# Shaping a minibinder against Psb27

The binder covers a mostly helical surface of Psb27, a photosystem II lipoprotein from Synechocystis sp. Small and polar side chains line the middle of this surface, with aromatic and charged ones toward either end.

Target sequence: CDSGTGLTGNYSQDTLTVIATLREAIDLPQDAPNRQEVQDTARGQINDYISRYRRKGDAGGLKSFTTMQTALNSLAGYYTSYGARPIPEKLKKRLQLEFTQAERSIERGV

Starting binder, 90 residues: SEAKKLIKKLKKEFEKFLKAMVKNGGKMSKESKKAEKKIKKLAKKIKKIAKDDEDLQVPAIVALALTKGVKEDPEYAKRLQGVDYKSYFN

Predicted structure:
């Protein structure tokens, strides 16, 4: 089903797409009325992204993918434990750092 | 503080878990099962002590999540050693 995760199959493009979506999701205000919906969408993107790329030879071996996988696992773990609650500041800062590191890695082709 | 001491112990146990998983080709061994048990125990203690401080709970949440990820993907343990996961425990 083409349900609109927004992913194209292009690794660099898809990684940047996921980063942009998740940056928005983790910055949502505590009282955002759409928080659950945004988090559910993010969870779907995470699953699609990881399943597409963890076993592709080129992408699966890239440092940027491992950085993404670590960030995404951590965020998914938080959502599973706490649902739609706002992301703690410490986790948010860490995720932002990892998203920046992944972006830089993509620029370098690693 | 008491939570930060437990977080240091959690970091060391996760490192042991990760090394044991890599040593056994990404599969659970006696060593990794023992380490996982200690990780779960430490994470529970940290969540209890830090129930009013969500930032202090982050290392516990992350340790459990990464442990699950490592168990589900045999090659992830080795790749995880190559990235800065340790700073989640600061």
């Amino acid at each position: 089903c083409d349900s609109g995760t927004g992913l194209t199959g292009n690794y660099s493009q898809d990684t940047l797409t996921v980063i942009a979506t998740l940056r928005e999701a983790i910055d949502l205000p505590q009282d955002a009325p759409n928080r659950q919906e945004v988090q559910d969408t993010a969870r779907g993107q995470i699953n699609d992204y990881i399943s597409r790329y963890r076993r592709k030879g080129d992408a699966g071996g890239l440092k940027s993918f491992t950085t993404m996988q670590t960030a995404l696992n951590s965020l998914a773990g938080y959502y599973t434990s706490y649902g739609a609650r706002p992301i703690p500041e410490k986790l948010k800062k860490r995720l932002q750092l990892e998203f920046t590191q992944a972006e830089r890695s993509i620029e370098r082709g690693v | 503080s008491e939570a930060k001491k437990l977080i240091k112990k959690l970091k060391k146990e996760f490192e042991k878990f990760l090394k044991a998983m890599v040593k056994n080709g990404g599969k659970m061994s006696k060593e990794s099962k023992k380490a996982e048990k200690k990780i779960k125990k430490l994470a529970k203690k940290i969540k209890k002590i830090a129930k009013d401080d969500e930032d202090l709970q982050v290392p516990a949440i992350v340790a459990l999540a990464l442990t699950k990820g490592v168990k589900e993907d045999p090659e992830y343990a080795k790749r995880l050693q190559g990235v800065d996961y340790k700073s989640y425990f600061n």

All structures and outcomes here come from computation, and none from measurement. Each trial alters the best design so far, called the template.

## Ile61 to Val

Is predicted binding lower or higher after changing Ile61 to Val? Neither; it is essentially the same, so the template stays. From the binder's third helix, either side chain rests against target Tyr78 and Tyr82, suggesting that isoleucine's extra carbon adds little.

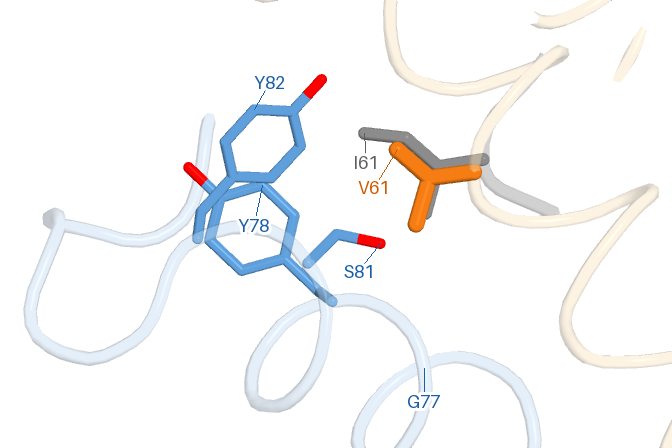
Ile61 to Val near target Tyr78 and Tyr82, with the old side chain gray, the new one orange and target residues blue. Here and below, any dashes link polar atoms that lie close in one sampled model; the text goes by what most predictions agree on, which may be fewer bonds.

## Asp73 to Leu

Is Asp73 to Leu harmful or helpful to the modelled complex? Helpful, and this becomes the template. The loop residue trades a hydrogen bond with target Gln69 for packing against target Arg54 and Arg55, whose hydrocarbon stems may suit leucine. Binder Arg79 also gains a hydrogen bond to the backbone of target Arg54.

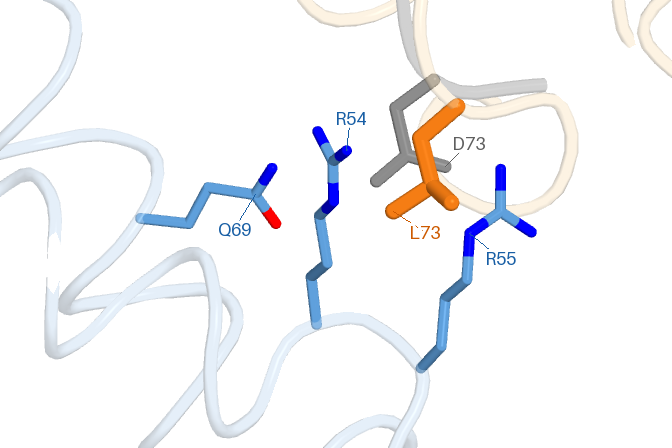
Asp73 to Leu beside target Arg54, Arg55 and Gln69.

## Ile61 to Val, Ala65 to Gly, Ser87 to Gly, Asn90 to His

True or false: together, these changes strengthen predicted binding. True, and all four enter the template. Val61 keeps its predecessor's contacts, Gly65 only grazes target Asn73 and Gly77, and Gly87 gives up serine's hydrogen bond to target Arg94. The backbone of His90 gains one to target Lys90. No single change can take the credit.

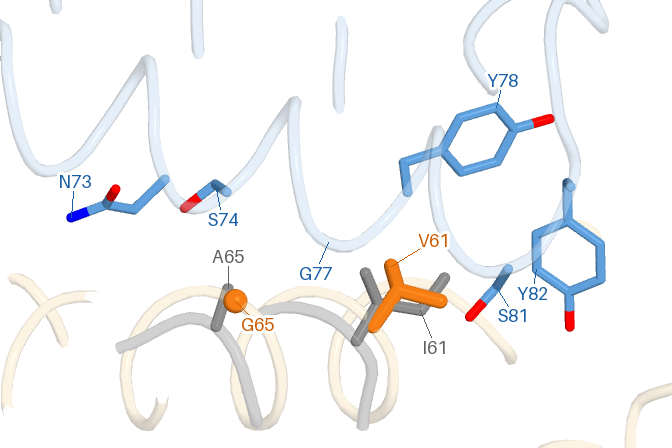
Ile61 to Val and Ala65 to Gly, facing target Asn73, Gly77, Tyr78 and Tyr82.

## Leu73 to Asp

Does computed binding fall or rise on returning Leu73 to Asp? It hardly moves, and the template keeps leucine. Aspartate recovers the hydrogen bond to target Gln69 and still meets target Arg54. Leucine's earlier advantage therefore seems to depend on the surrounding sequence.

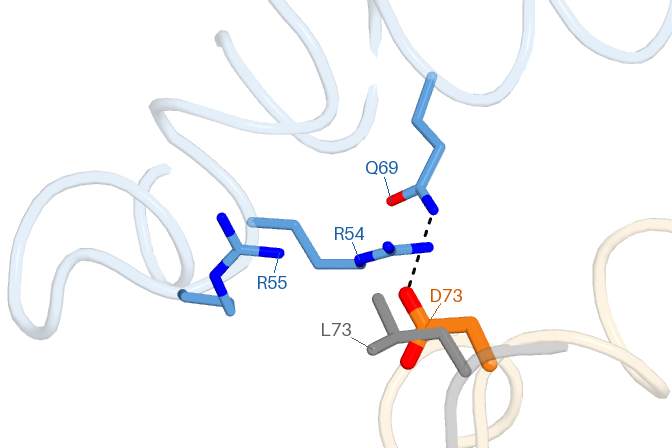
Leu73 to Asp beside target Arg54, Arg55 and Gln69.

## Gly82 to Trp

Does Gly82 to Trp harm or help the predicted complex? It harms it, so glycine stays. In the fourth helix, glycine skims target Lys63, and the large ring merely skims that residue and target Gly61. Hydrogen bonds to target Tyr82 and Asn73 disappear elsewhere, so the bulk may disturb the fit without adding useful packing.

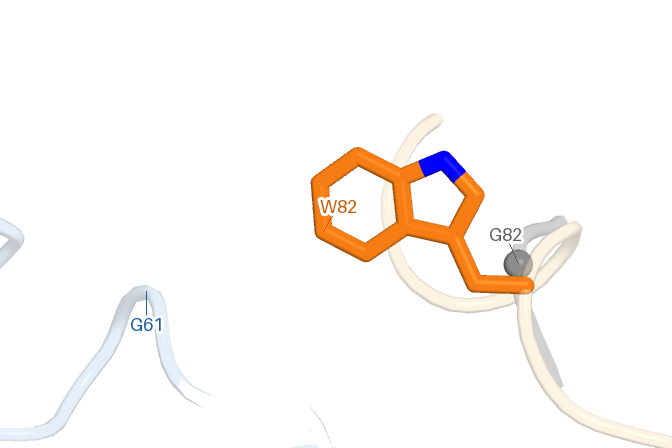
Gly82 to Trp near target Gly61.

## Val83 to Gln

True or false: Val83 to Gln improves modelled binding. False; it is essentially unchanged, and valine remains. This loop position exchanges packing against target Lys63 and Thr66 for hydrogen bonds to target Thr70 and Glu98. Other contacts come and go, and the gains and losses apparently cancel.

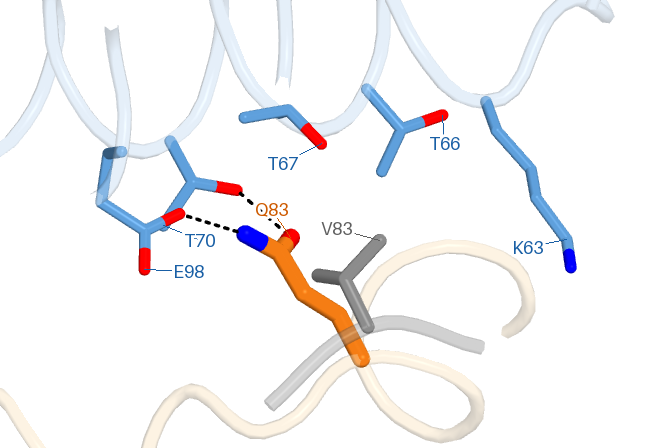
Val83 to Gln among target Lys63, Thr66, Thr70 and Glu98.

## Leu73 to Trp

Is expected binding lower or higher after Leu73 to Trp? Higher, and tryptophan joins the template. Where leucine meets target Arg54 and Arg55, tryptophan lies against target Arg54, Phe65 and Gln69. Its broad ring plausibly covers this mixed aromatic and polar patch well enough to outweigh hydrogen bonds lost by binder Gln57 and Arg79.

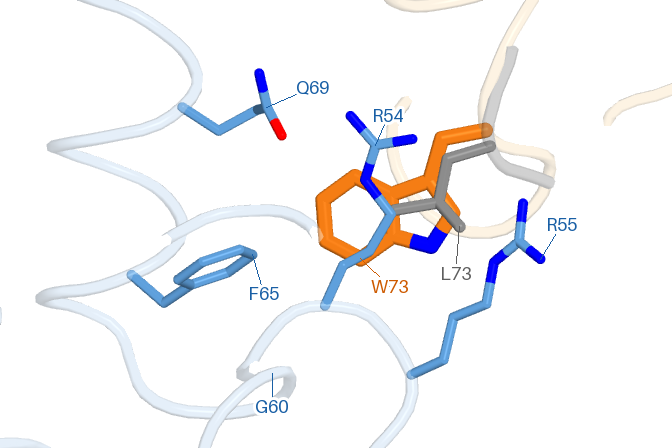
Leu73 to Trp beside target Arg54, Phe65 and Gln69.

## Lys47 to Leu, Leu66 to Phe, Trp73 to Asn, Tyr76 to Asp

Are these changes harmful or helpful to the computed complex? Very harmful, and none is kept. They remove the Trp73 ring, the Lys47 side chain that hydrogen-bonds to target Ser81, and the Tyr76 side chain that bonds to target Thr70 and Asn73. They also enlarge Leu66, which rests on target Thr70. The altered binder cannot be placed reliably, so its contacts are unknown and the blame cannot be divided.

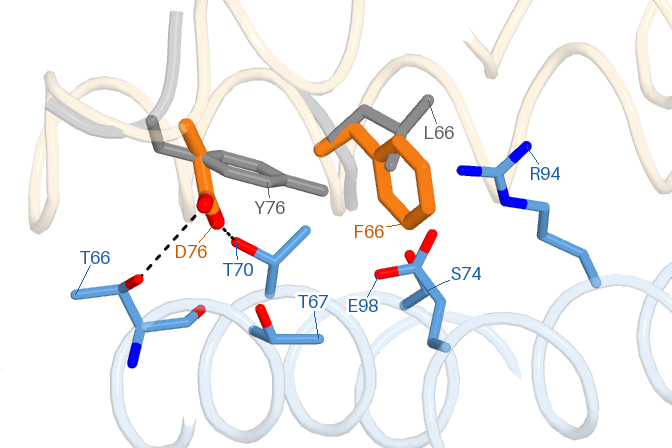
Tyr76 to Asp and Leu66 to Phe, with the old binder laid onto the new pose near target Thr70, Ser74 and Arg94.

## Glu54 to Tyr, Asp55 to Asn, Tyr76 to Gln, Gly87 to Glu

True or false: this set strengthens predicted binding. False; it becomes far weaker, and the template stands. Tyr54 adds a hydrogen bond to target Arg85, Asn55 bonds to the target backbone, and Glu87 leans on target Arg94. Gln76 still bonds to target Asn73 but loses target Gln69 and Thr70. Removing the tyrosine may be costly, though this trial does not isolate it.

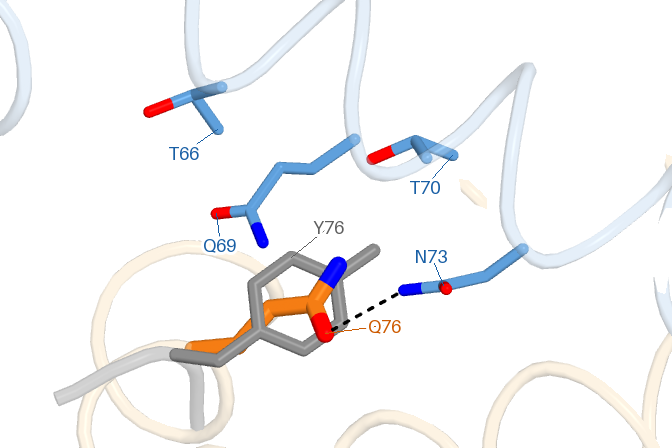
Tyr76 to Gln beside target Gln69, Thr70 and Asn73.

## Asp55 to Glu

Is modelled binding lower or higher after Asp55 to Glu? Lower, so aspartate stays in the third helix. Glutamate retains contact with target Lys90, reaches target Pro88 and hydrogen-bonds to the nearby target backbone. However, binder Glu54 loses target Pro88, and binder His90 loses its bond to target Lys90. The longer side chain may gain at its neighbours' expense.

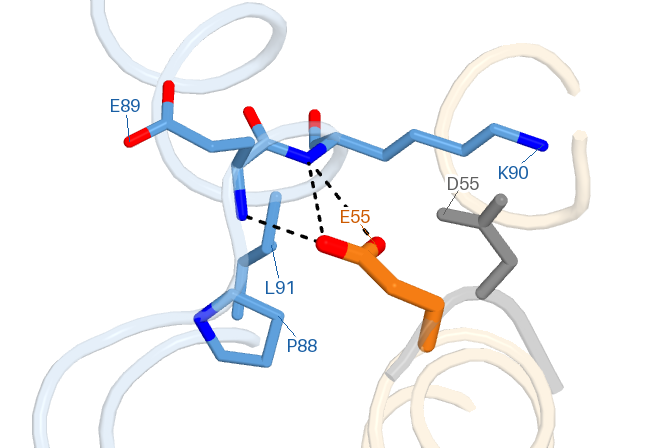
Asp55 to Glu beside target Pro88, Glu89 and Lys90.

## Gly69 to Leu

Is Gly69 to Leu predicted to harm or help the complex? To harm it greatly, so the change is dropped. This third-helix glycine brushes target Asn73, whereas leucine brushes target Ala76 and Thr80. The binder shifts, and its Lys47 loses the hydrogen bond to target Ser81. The original arrangement probably lacks room for leucine.

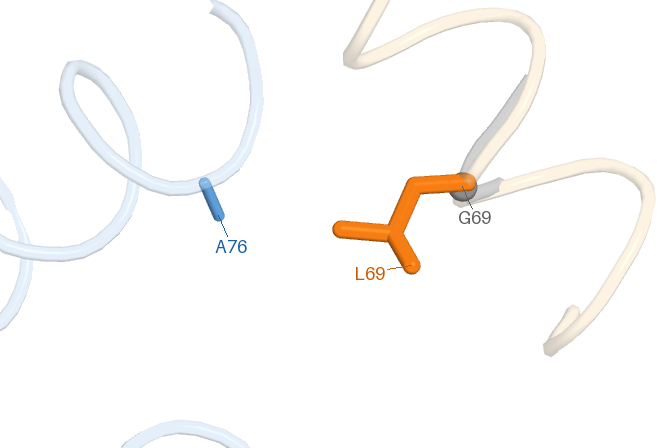
Gly69 to Leu near target Ala76, with the old binder laid onto the new pose.

## Glu72 to Gln

True or false: Glu72 to Gln tightens computed binding. False; it weakens, and glutamate is retained. At the end of the third helix, both residues make only glancing contact with target Arg54, so direct contacts do not explain the result. Lost charge attraction to that arginine is one possibility.

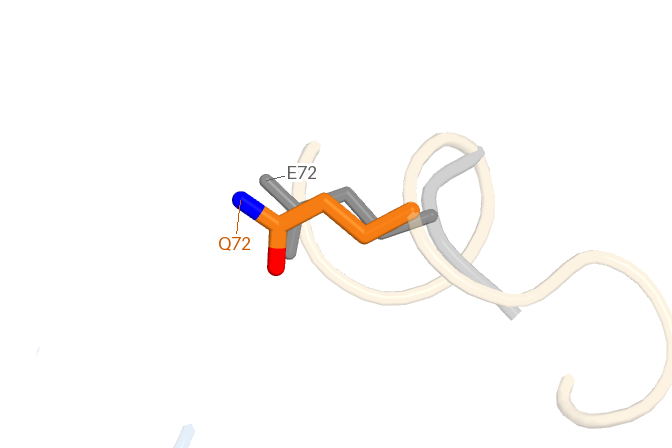
Glu72 to Gln, with no target residue close enough to be drawn.

## Trp73 to Asn

Does predicted binding go down or up with Trp73 to Asn? Down, so tryptophan stays. Asparagine scarcely reaches target Arg54 and Gln69 and misses target Phe65 altogether, supporting the idea that this patch rewards broad coverage.

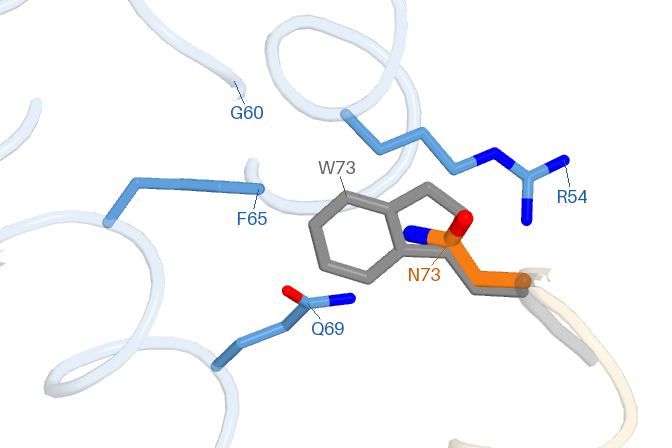
Trp73 to Asn beside target Arg54, Phe65 and Gln69.

## Gly65 to Tyr

Is Gly65 to Tyr harmful or helpful to the modelled complex? Harmful, and it is discarded. Glycine lightly touches target Asn73 and Gly77, while tyrosine presses against target Gly77 and Thr80. Binder Lys47 loses its bond to target Ser81, and binder Val61 leaves target Tyr78, as though the ring props the helices apart.

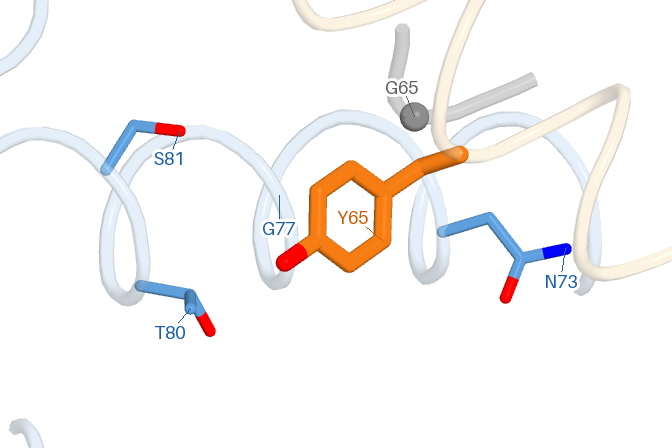
Gly65 to Tyr facing target Asn73, Gly77 and Thr80.

## Gly87 to Trp

True or false: Gly87 to Trp strengthens expected binding. False; it gets much weaker, and glycine remains. Tryptophan in the fifth helix makes fuller contact with target Arg94, but binder Asp55, Tyr76 and Leu80 lose interactions with target Lys90, Asn73 and Thr70, respectively. A local gain seems to unsettle the wider interface.

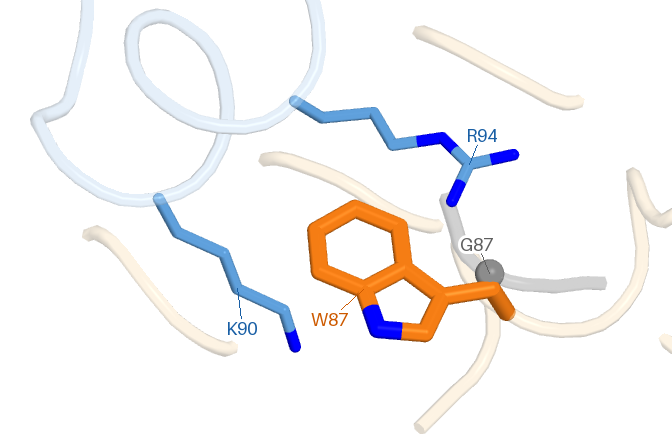
Gly87 to Trp near target Lys90 and Arg94.

## Glu54 to Phe, Val62 to Thr, Trp73 to Phe, His90 to Gln

Is computed binding lower or higher after these changes? Lower, and none is carried forward. Phe54 adds contact with target Tyr82 and Arg85, while Thr62 and Gln90 preserve their predecessors' contacts. Phe73 meets target Arg54 and Arg55, as leucine does, leaving target Phe65 and Gln69. That loss is a plausible cause, but it is not tested alone.

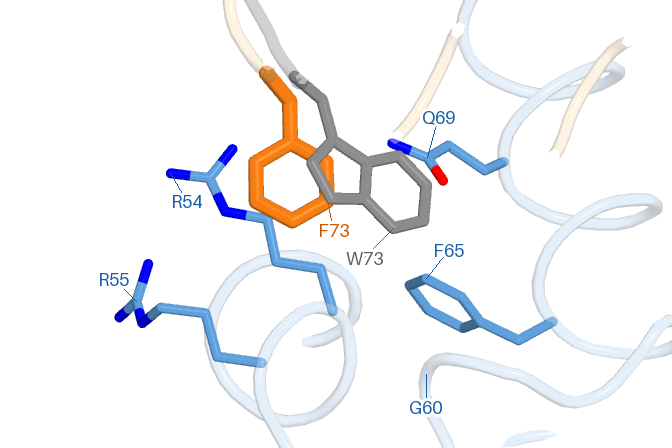
Trp73 to Phe beside target Arg54, Arg55, Phe65 and Gln69.

## Gln57 to His

Does Gln57 to His harm or help the predicted complex? It does great harm, so glutamine stays. Both third-helix residues lie against target Tyr82, and histidine even adds a hydrogen bond to it. Bonds to target Asn73 and Lys90 vanish elsewhere, but the contacts do not readily explain so large a drop.

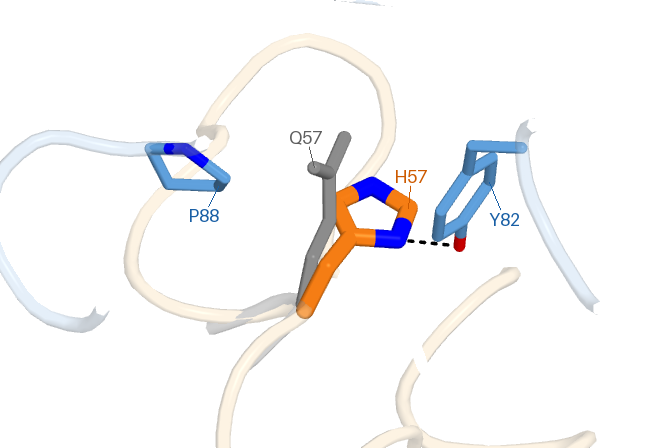
Gln57 to His near target Tyr82 and Pro88.

## Gly65 to Leu

True or false: Gly65 to Leu improves modelled binding. False; it is far weaker, and the template is unchanged. Leucine sits against target Gly77, which glycine only grazes. As with tyrosine, binder Lys47 and Val61 lose contacts, and here binder Trp73 also leaves target Phe65. Crowding is again the likely reason.

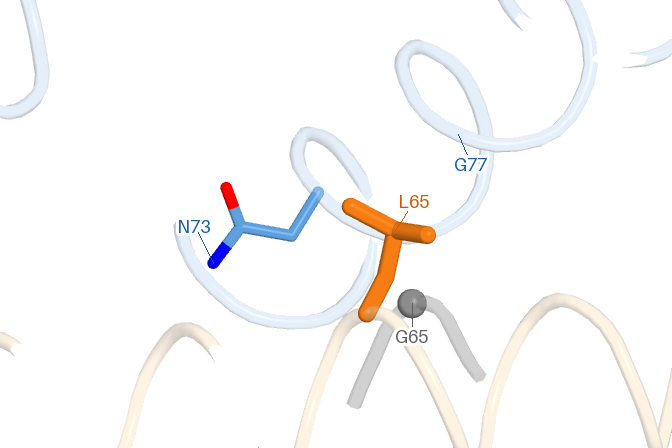
Gly65 to Leu facing target Asn73 and Gly77.

## What Psb27 wants from a binder

The best design is the template produced by Leu73 to Trp, and its predicted binding is far better than the starting binder's. Relative to the start, it carries Ile61 to Val, Ala65 to Gly, Asp73 to Trp, Ser87 to Gly and Asn90 to His.

Final sequence: SEAKKLIKKLKKEFEKFLKAMVKNGGKMSKESKKAEKKIKKLAKKIKKIAKDDEDLQVPAVVALGLTKGVKEWPEYAKRLQGVDYKGYFH

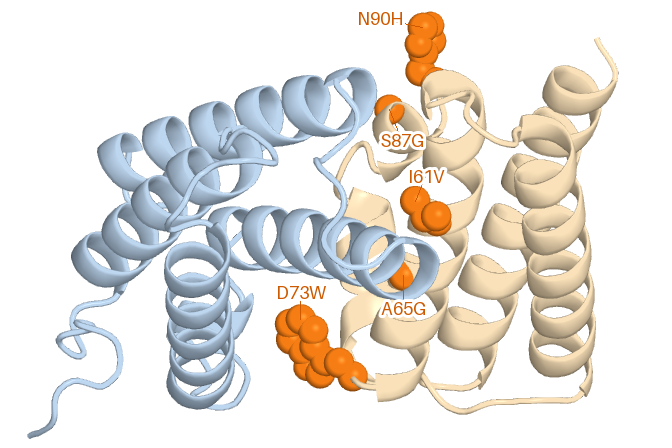
The final complex, with the target pale blue, the binder pale orange and side chains that differ from the start as orange spheres.

The predictions favor tryptophan at binder position 73, covering target Arg54, Phe65 and Gln69. Nearby, binder Tyr76 hydrogen-bonds to target Thr70 and Asn73, although it is only ever replaced alongside other changes. Aliphatic side chains at binder positions 58, 61, 62, 66 and 80 line the target's helical face, with valine or isoleucine serving at 61. Binder Lys47 bonds to target Ser81, while binder Asp84 and Tyr88 meet target Arg94 through a salt bridge and packing, respectively.

The predictions also favor keeping binder Asp55, Gln57 and Glu72, where even modest substitutions do harm. They disfavor bulky replacements for the binder's glycines at 65, 69, 82 and 87, where any added contact comes with losses elsewhere in the interface.